The target is an SRPBCC family protein from Microbacteriaceae.

Target sequence: MNVFLRLTLDCEPDVAWRAIANPKVFTAVSSPWLKIVSKEQGGFPQAWIGDGPHEVSMRLFGVIPMGHQTIDVSFTQRPGGVRMMIDSGKALSGPMKMVKNWDHRMAISPTDNNQTLYRDRLVVKAGLLTPFVFIGLWTFWQIRGAKLKKLAPTWS

Starting minibinder: MSIDSENGRKLLAAYEAVKEIRDSDPNLEGDSPAAFFSAEGQAIQSILWDLEDILEEYYEAAL

In silico complex, binder last:
């Protein structure tokens, strides 16, 4: 099953691109439902730059341990001006290990009125548990989407 | 390749037709739970994503 988001963000595409590549925005849109903490000695980088996996820990509602995961981003730019960020990270421990292939794609493109079209696809594969994991991730993606829309006018 | 090529025009027409199906059906439109939880909704959203991928990557589309 796949989780899809398609959002118009009230900001310019360059602003949106810098925001999704910013670990602070990543943690802000997950709060308060998912607390994400870097497990690296220097903390989060200033931006995701595609330099390999970054280890994190996650807590549901700030208190329920979800284990350790990696964030492993790569970037591509399409000829039509669409920018894509791809996260191929994985769970290292905890309940998210039931997800076999993490494939999360985020596309940033301009709209006709100088706003941003944000497209997001998460591939959800957890064998027989796929429907249950899908409901949880779909719910969290709706919250993430609502926060992205709310925060976008404040970005610079 | 240009969106104005023969294949680009055909792929754009296919994309617009599938998008119209999604936008005109209450069970496939926007924030409908059926658009994400049904087999048909899953398929339509995936087809749109893949058509956008092809058009944007190979035909310089700005959709």
């Amino acid at each position: 099953m796949n989780v899809f988001l398609r959002l118009t963000l009230d900001c310019e595409p360059d602003v949106a691109w810098r925001a999704i590549a910013n670990p602070k925005v990543f943690t802000a849109v997950s709060s308060p439902w998912l607390k994400i903490v870097s497990k690296e000695q220097g903390g989060f980088p200033q931006a995701w730059i595609g330099d390999g996996p970054h280890e994190v820990s996650m807590r549901l509602f700030g208190v329920i341990p979800m284990g350790h995961q990696t964030i492993d981003v790569s970037f591509t730019q399409r000829p039509g001006g669409v920018r894509m960020m791809i996260d191929s990270g994985k769970a290292l421990s905890g309940p998210m290990k039931m997800v076999k292939n993490w494939d999360h794609r985020m596309a940033i493109s301009p709209t006709d009125n100088n706003q941003t079209l944000y497209r997001d696809r998460l591939v959800v594969k957890a064998g027989l548990l796929t429907p249950f994991v899908f409901i949880g991730l779909w719910t969290f993606w709706q919250i993430r989407g609502a926060k992205l829309k709310k925060l976008a006018p404040t970005w610079s | 390749m240009s969106i104005d090529s023969e294949n680009g025009r055909k792929l754009l027409a296919a994309y617009e037709a599938v998008k119209e199906i999604r936008d005109s059906d209450p069970n496939l439109e926007g924030d409908s739970p059926a658009a994400f939880f049904s087999a048909e909704g899953q398929a339509i959203q995936s087809i749109l994503w893949d058509l956008e991928d092809i058009l944007e990557e190979y035909y310089e589309a700005a959709l």

Nothing here was measured: every structure and every effect on binding is a model's prediction.

## Variant 1: Phe37 and Ala62

The starting design is our first incumbent, the best design so far. Its Phe37 rests against target Phe134 and Trp138, while its Ala62 grazes target Gly80. Do the changes Phe37 to Tyr and Ala62 to Tyr send predicted binding up or down, or leave it flat?

Result: Down. The model cannot place this variant reliably. A hydroxyl beside the aromatic patch or extra bulk in the tail could be responsible.

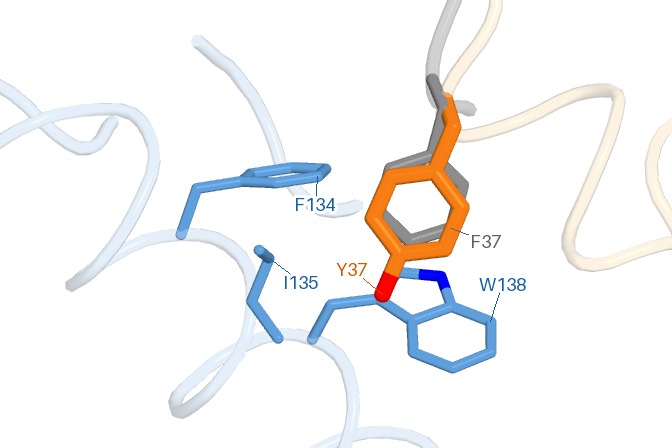
Binder Phe37 to Tyr near target Phe134, Ile135 and Trp138, with the old side chain gray, the new one orange and target residues blue. In every panel, a dashed line is a polar contact in that particular model; only those that persist from model to model count as bonds in the text.

## Variant 2: Glu57

Binder Glu57 lies against target Arg78 and forms a salt bridge with it. If only variants that improve predicted binding make the budget, does Glu57 to Lys qualify?

Result: It doesn't; predicted binding falls steeply. No dependable complex emerges. Swapping attraction for repulsion beside the arginine is probably more than the starting interface can absorb.

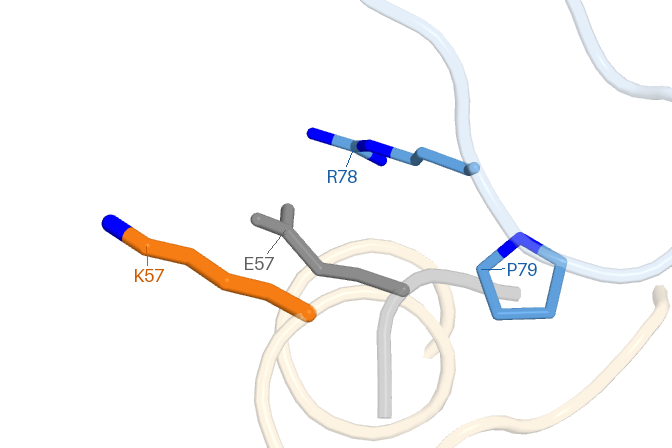
Binder Glu57 to Lys beside target Arg78 and Pro79.

## Variant 3: Gln42 and Glu60

Binder Gln42 touches target Met1 and hydrogen-bonds to the backbone of target Asn2; binder Glu60 meets target Pro79. Is there any binding penalty from Gln42 to Ser with Glu60 to Asp?

Result: Yes, a large predicted penalty. The binder's placement becomes uncertain. Serine may be too short to reach the backbone, though neither change is tested alone.

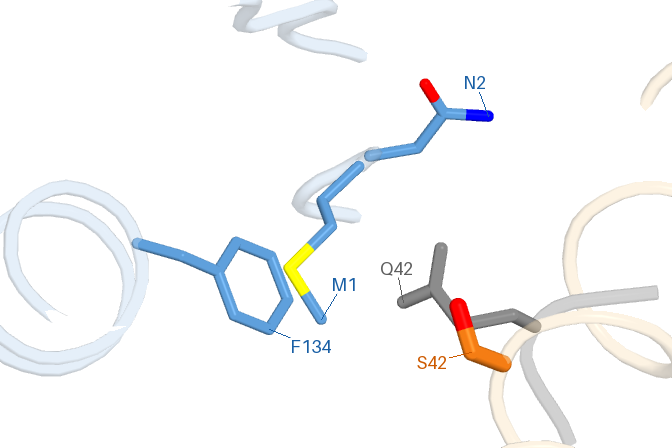
Binder Gln42 to Ser with target Met1, Asn2 and Phe134.

## Variant 4: Phe36 and Glu56

Binder Phe36 contacts target Phe4 and Trp138. Binder Glu56 forms salt bridges with target Arg78 and Arg119 and touches Val82. Does Phe36 to Ile with Glu56 to Phe bring stronger binding than the incumbent's?

Result: No, modelled binding weakens. There is no trustworthy pose to inspect, but losing the aromatic ring, the negative charge or both could explain it.

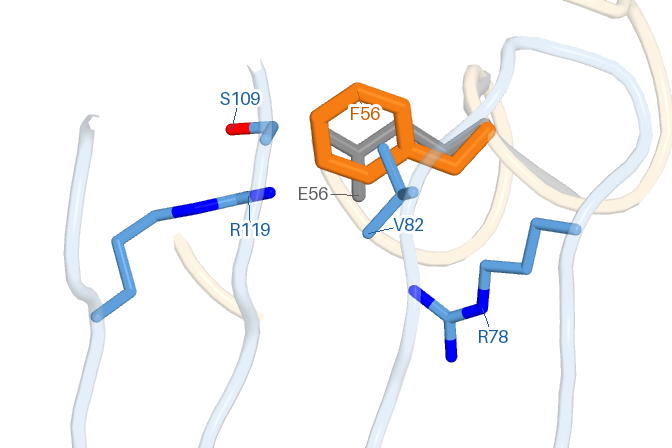
Binder Glu56 to Phe, overlaid on the earlier design's pose, with target Arg78, Val82 and Arg119.

## Variant 5: Pro33

Pro33, in the binder's second helix, has no consistent contact with the target. Is Pro33 to Phe bad news for binding?

Result: No, the prediction is neither good nor bad, so proline stays. The new ring reaches target Ile135 and Trp138, while binder Phe37 leaves Trp138 for target Met1 and Ile135. Packing may simply be redistributed.

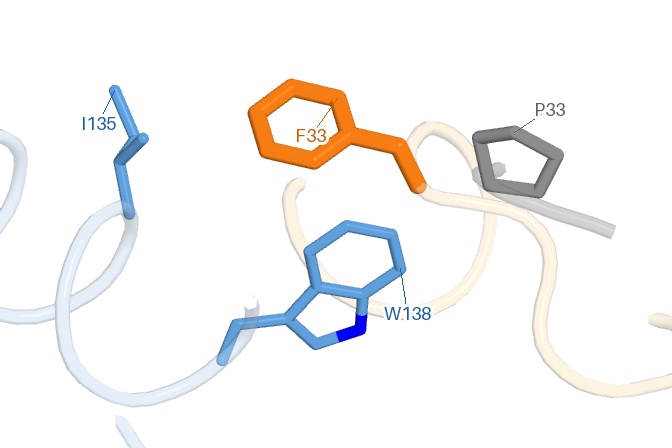
Binder Pro33 to Phe with target Ile135 and Trp138.

## Variant 6: Glu56

Binder Glu56 pairs with target Arg78 and Arg119 and leans on Val82. Is Glu56 to Asp, the same charge on a shorter arm, favourable or unfavourable for binding?

Result: Unfavourable, in the prediction. The model settles on no clear arrangement. Since the charge is preserved, reach probably matters here.

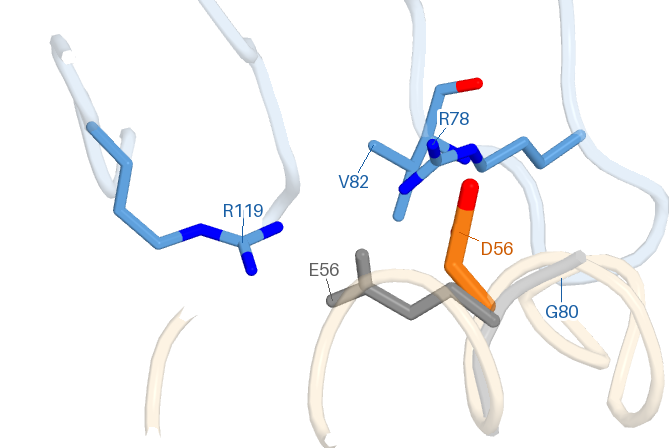
Binder Glu56 to Asp, overlaid on the earlier design's pose, with target Arg78, Val82 and Arg119.

## Variant 7: Gln45

Gln45, in the binder's third helix, sits against target Phe4. With Gln45 to Asn, is predicted binding up, down or flat?

Result: Up, and this variant becomes the incumbent. Asn45 still touches Phe4, but contacts shift elsewhere. Binder Phe36 trades target Phe4 for Asn2 and Val3, binder Phe37 leaves target Phe134 and Trp138, and the backbone of binder Asp31 hydrogen-bonds to Trp138. The shorter amide may let the binder settle differently.

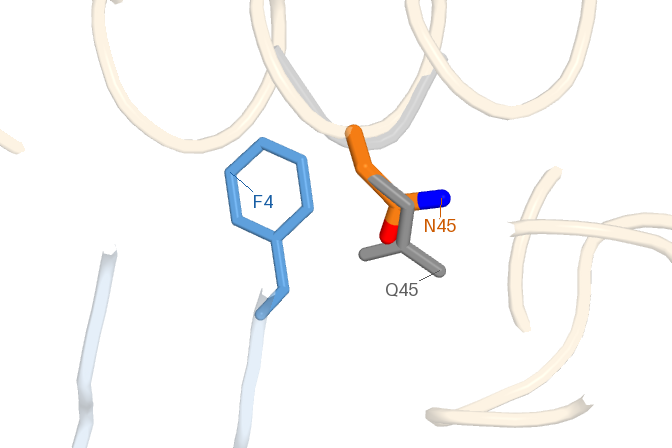
Binder Gln45 to Asn beside target Phe4.

## Variant 8: Gln42

Binder Gln42 now lies against target Met1 and Asn2, still bonding to the latter's backbone. Does Gln42 to Thr earn a place on a budget reserved for better binding?

Result: It doesn't; computed binding drops sharply. No reliable pose is found. Threonine, like serine, probably lacks the length to make glutamine's hydrogen bond.

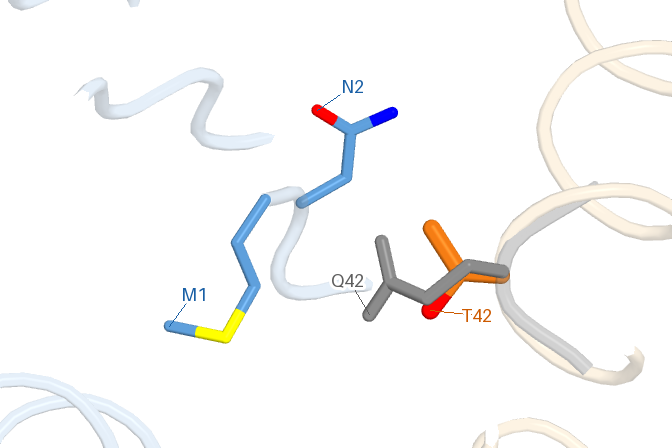
Binder Gln42 to Thr, overlaid on the earlier design's pose, with target Met1 and Asn2.

## Variant 9: Glu60

In the incumbent, Glu60 only brushes the target loop at Pro79 and Gly80. Is there any binding penalty from Glu60 to Ser?

Result: None is predicted, and no bonus either, so the incumbent stays. Serine skims the same residues, suggesting that the charge here contributes little.

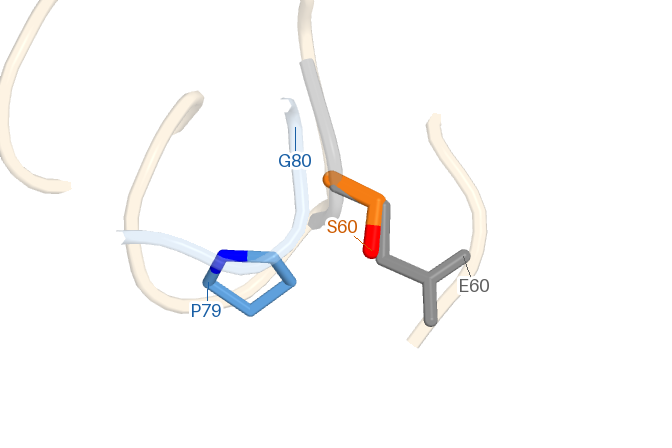
Binder Glu60 to Ser near target Pro79 and Gly80.

## Variant 10: Pro33 again

With Asn45 in place, binder Pro33 touches target Trp138. Does Pro33 to Phe give stronger binding than the incumbent's?

Result: Yes, stronger binding is predicted, and the change is kept. Phe33 packs against target Ile135 and Trp138. Binder Asp31 also gains hydrogen bonds, to the backbone of target Arg6 and from its own backbone to target Gln142. The same change was neutral earlier; perhaps the ring helps now because binder Phe37 has already vacated Trp138.

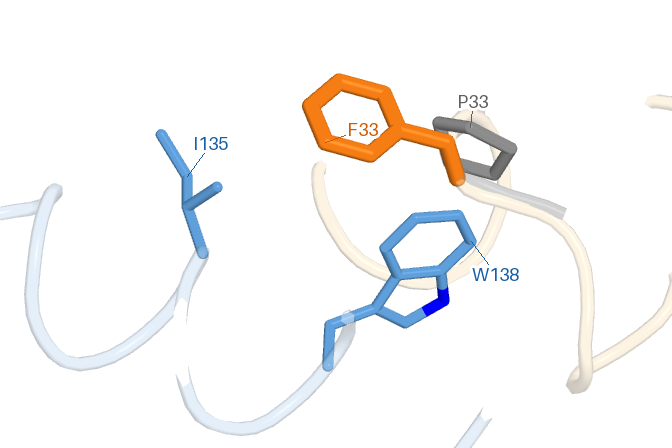
Binder Pro33 to Phe beside target Ile135 and Trp138.

## Variant 11: Asn45, Trp49 and Glu60

Binder Trp49 spreads across target Phe4, Arg105, Arg119, Asp120 and Arg121. Binder Asn45 touches target Phe4, and binder Glu60 touches target Pro79. Is combining Asn45 to Asp, Trp49 to Phe and Glu60 to Asp bad news for binding?

Result: Yes, very bad news in the prediction. The complex cannot be modelled with confidence. Shrinking such a well-connected ring is a likely cause, but the other changes may contribute.

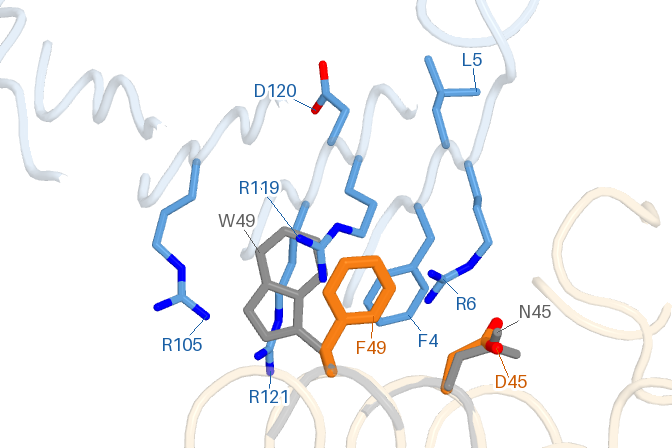
Binder Trp49 to Phe and Asn45 to Asp with target Phe4, Arg105, Arg119, Asp120 and Arg121.

## Variant 12: Trp49

Binder Trp49 spans target Phe4 and the arginine-rich strands nearby. Is Trp49 to Tyr favourable or unfavourable for binding?

Result: Strongly unfavourable, as modelled. Tyrosine keeps target Phe4 and Arg121 but loses Arg105, Arg119 and Asp120. Binder Asp31 loses its bonds to target Arg6 and Gln142, though binder Gln42 gains one to target Asn2. A single ring seems unable to cover the surface that tryptophan does.

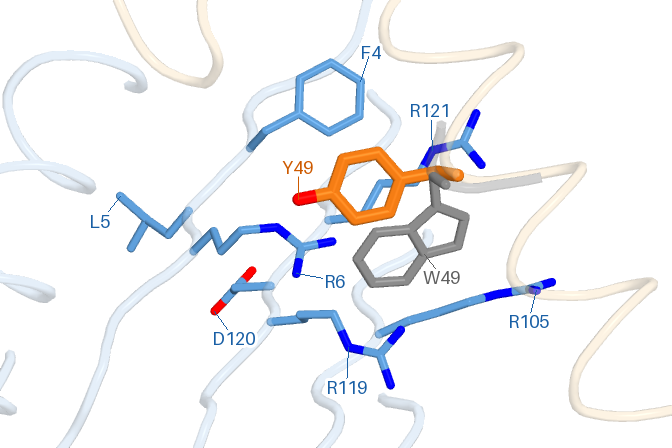
Binder Trp49 to Tyr with target Phe4, Arg105, Arg119, Asp120 and Arg121.

## Variant 13: Gly30, Phe36 and Glu60

Binder Gly30 grazes target Phe4; binder Phe36 nestles among target Met1, Val3, Phe134 and Trp138; binder Glu60 meets target Pro79. With Gly30 to Glu, Phe36 to Met and Glu60 to Arg, is predicted binding up, down or flat?

Result: Down, by a long way. Without a credible pose, the cause stays open. Losing glycine's flexibility or phenylalanine's flat face are both plausible costs.

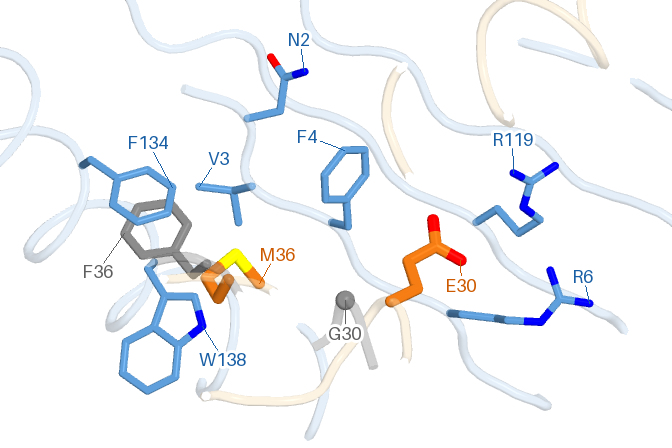
Binder Phe36 to Met and Gly30 to Glu with target Val3, Phe4, Arg6, Phe134 and Trp138.

## Variant 14: Arg22, Asp31 and Asn45

Binder Arg22 sits near the like-charged target Arg6. Binder Asp31 touches target Leu5 and hydrogen-bonds to Arg6, Trp138 and Gln142, while binder Asn45 meets target Phe4. Do Arg22 to Tyr, Asp31 to Gln and Asn45 to Asp together qualify as an improvement worth paying for?

Result: They don't; predicted binding goes down. Tyr22 packs against target Arg6, and Asp45 keeps target Phe4. Gln31 bonds to the backbone of target Phe4 instead of Arg6 and loses Gln142, while binder Trp49 loses target Arg105. These shifts may outweigh any relief from charge repulsion.

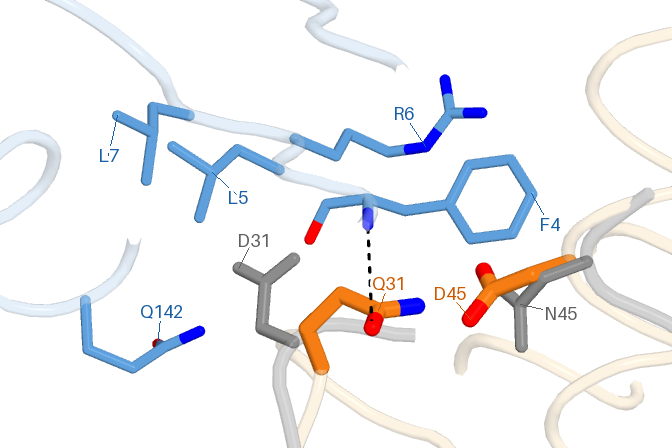
Binder Asp31 to Gln and Asn45 to Asp with target Phe4, Leu5, Arg6 and Gln142.

## Variant 15: Trp49 and Asp53

Binder Trp49 covers target Phe4 and its charged neighbours; a helical turn away, binder Asp53 forms a salt bridge with target Arg78. Is there any binding penalty from Trp49 to Phe with Asp53 to Thr?

Result: Yes, a heavy computed penalty. The binder finds no convincing placement. This fits a need for tryptophan's larger ring, although removing the acid may add to the damage.

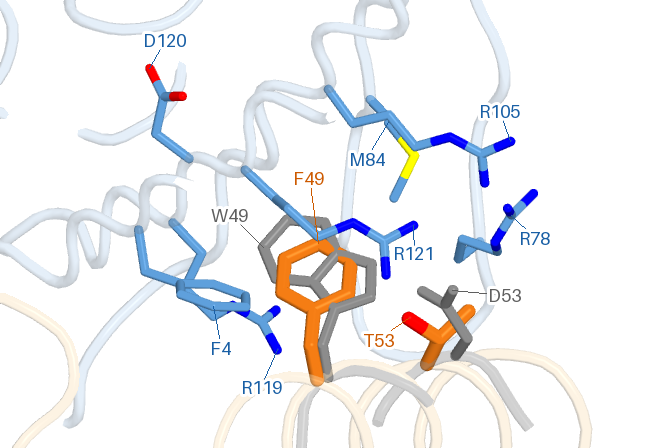
Binder Trp49 to Phe and Asp53 to Thr with target Phe4, Arg78, Arg105, Arg119 and Arg121.

## Variant 16: Asp31, Glu57 and Ala62

Binder Asp31 touches target Leu5 and bonds to Arg6, Trp138 and Gln142. Binder Glu57 pairs with target Arg78, and binder Ala62 skims target Gly80. Do Asp31 to Asn, Glu57 to Lys and Ala62 to Val bring stronger binding than the incumbent's?

Result: Yes, modelled binding strengthens, and all three carry forward. Asn31 keeps the old contacts except Gln142. Val62 packs against target Gly80, Val82 and Pro110. Lys57 rests on target Arg78, despite the like charges of that residue and target Arg105. Since lysine alone was so costly earlier, valine's packing or the neutral Asn31 may be compensating; their effects cannot be separated.

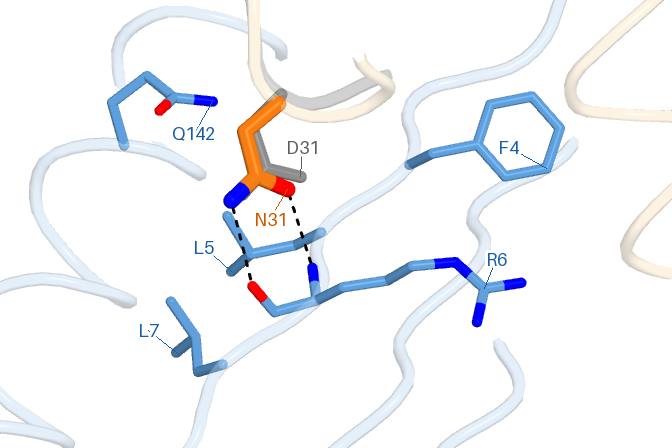
Binder Asp31 to Asn with target Phe4, Leu5, Arg6 and Gln142.

## Variant 17: Phe36 and Phe37

Binder Phe36 now contacts target Met1, Val3, Phe134, Ile135 and Trp138, while binder Phe37 has no steady partner. Is Phe36 to Arg with Phe37 to Glu bad news for binding?

Result: Yes, the predicted loss is large. Arg36 scarcely reaches target Trp138, Glu37 lies against target Phe134, and binder Asn31 loses target Leu5 and Arg6. This greasy patch probably offers charged groups little in return for shedding their water.

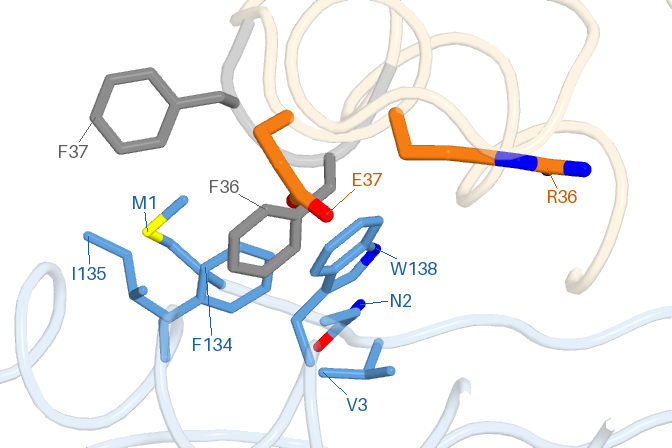
Binder Phe36 to Arg and Phe37 to Glu with target Met1, Val3, Phe134, Ile135 and Trp138.

## Variant 18: Glu29 and Glu60

Binder Glu29 makes no lasting target contact, and binder Glu60 only brushes target Pro79 and Gly80. Is Glu29 to Asp with Glu60 to Ala favourable or unfavourable for binding?

Result: Favourable in the prediction, and both changes are kept. Asp29 still has no steady partner, Ala60 packs against target Pro79, and binder Asn31 loses target Leu5. A small nonpolar group may suit the proline, but the contacts do not clearly explain the gain.

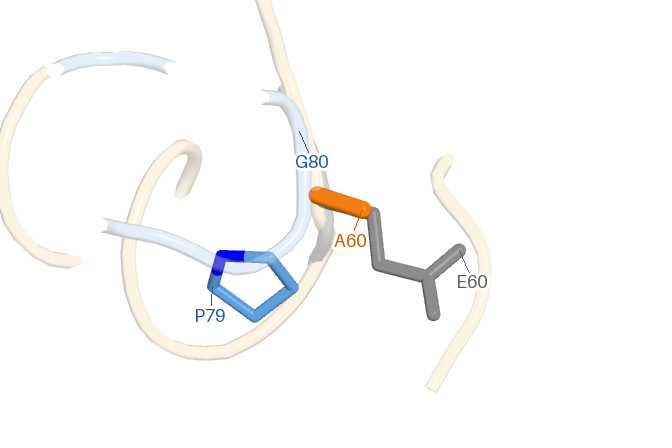
Binder Glu60 to Ala beside target Pro79 and Gly80.

## What this target wants

Variant 18 is the best design overall, with a confidently modelled interface and far better predicted binding than the start. It carries Glu29 to Asp, Asp31 to Asn, Pro33 to Phe, Gln45 to Asn, Glu57 to Lys, Glu60 to Ala and Ala62 to Val.

Final sequence: MSIDSENGRKLLAAYEAVKEIRDSDPNLDGNSFAAFFSAEGQAINSILWDLEDILEKYYAAVL

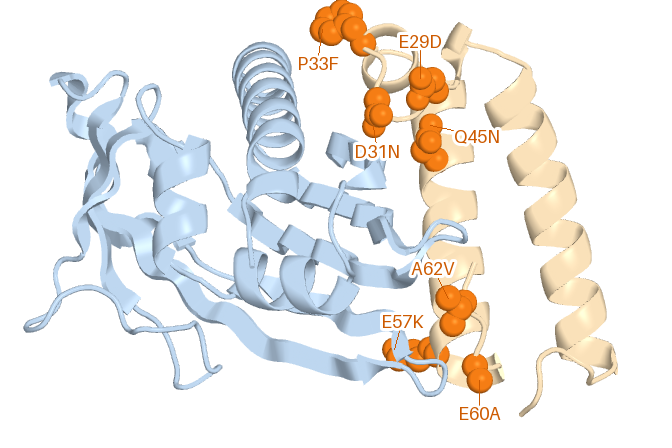
The whole final complex, target pale blue and binder pale orange, with side chains that differ from the start as orange spheres.

The predictions favour aromatic anchors: binder Trp49 across target Phe4 and the nearby arginines, and binder Phe33 and Phe36 on the hydrophobic patch around target Trp138. Context matters, since Phe33 helps only after the binder acquires Asn45.

They also favour polar side chains of particular lengths. The binder does best with glutamine at 42 to reach the backbone of target Asn2, and the shorter asparagine at 45. Either Asp or Asn at 31 bonds to the backbone of target Arg6. Binder Glu52, Asp53 and Glu56 complement target Arg6, Arg78 and Arg119, with glutamate preferred over aspartate at 56. Small nonpolar residues at binder positions 60 and 62 appear to suit the target's Pro79 and Gly80 loop, though neither is tested alone.

On these predictions, the binder should avoid smaller rings at 49, short side chains at 42, charges facing the hydrophobic patch, and an unaccompanied charge reversal at 57.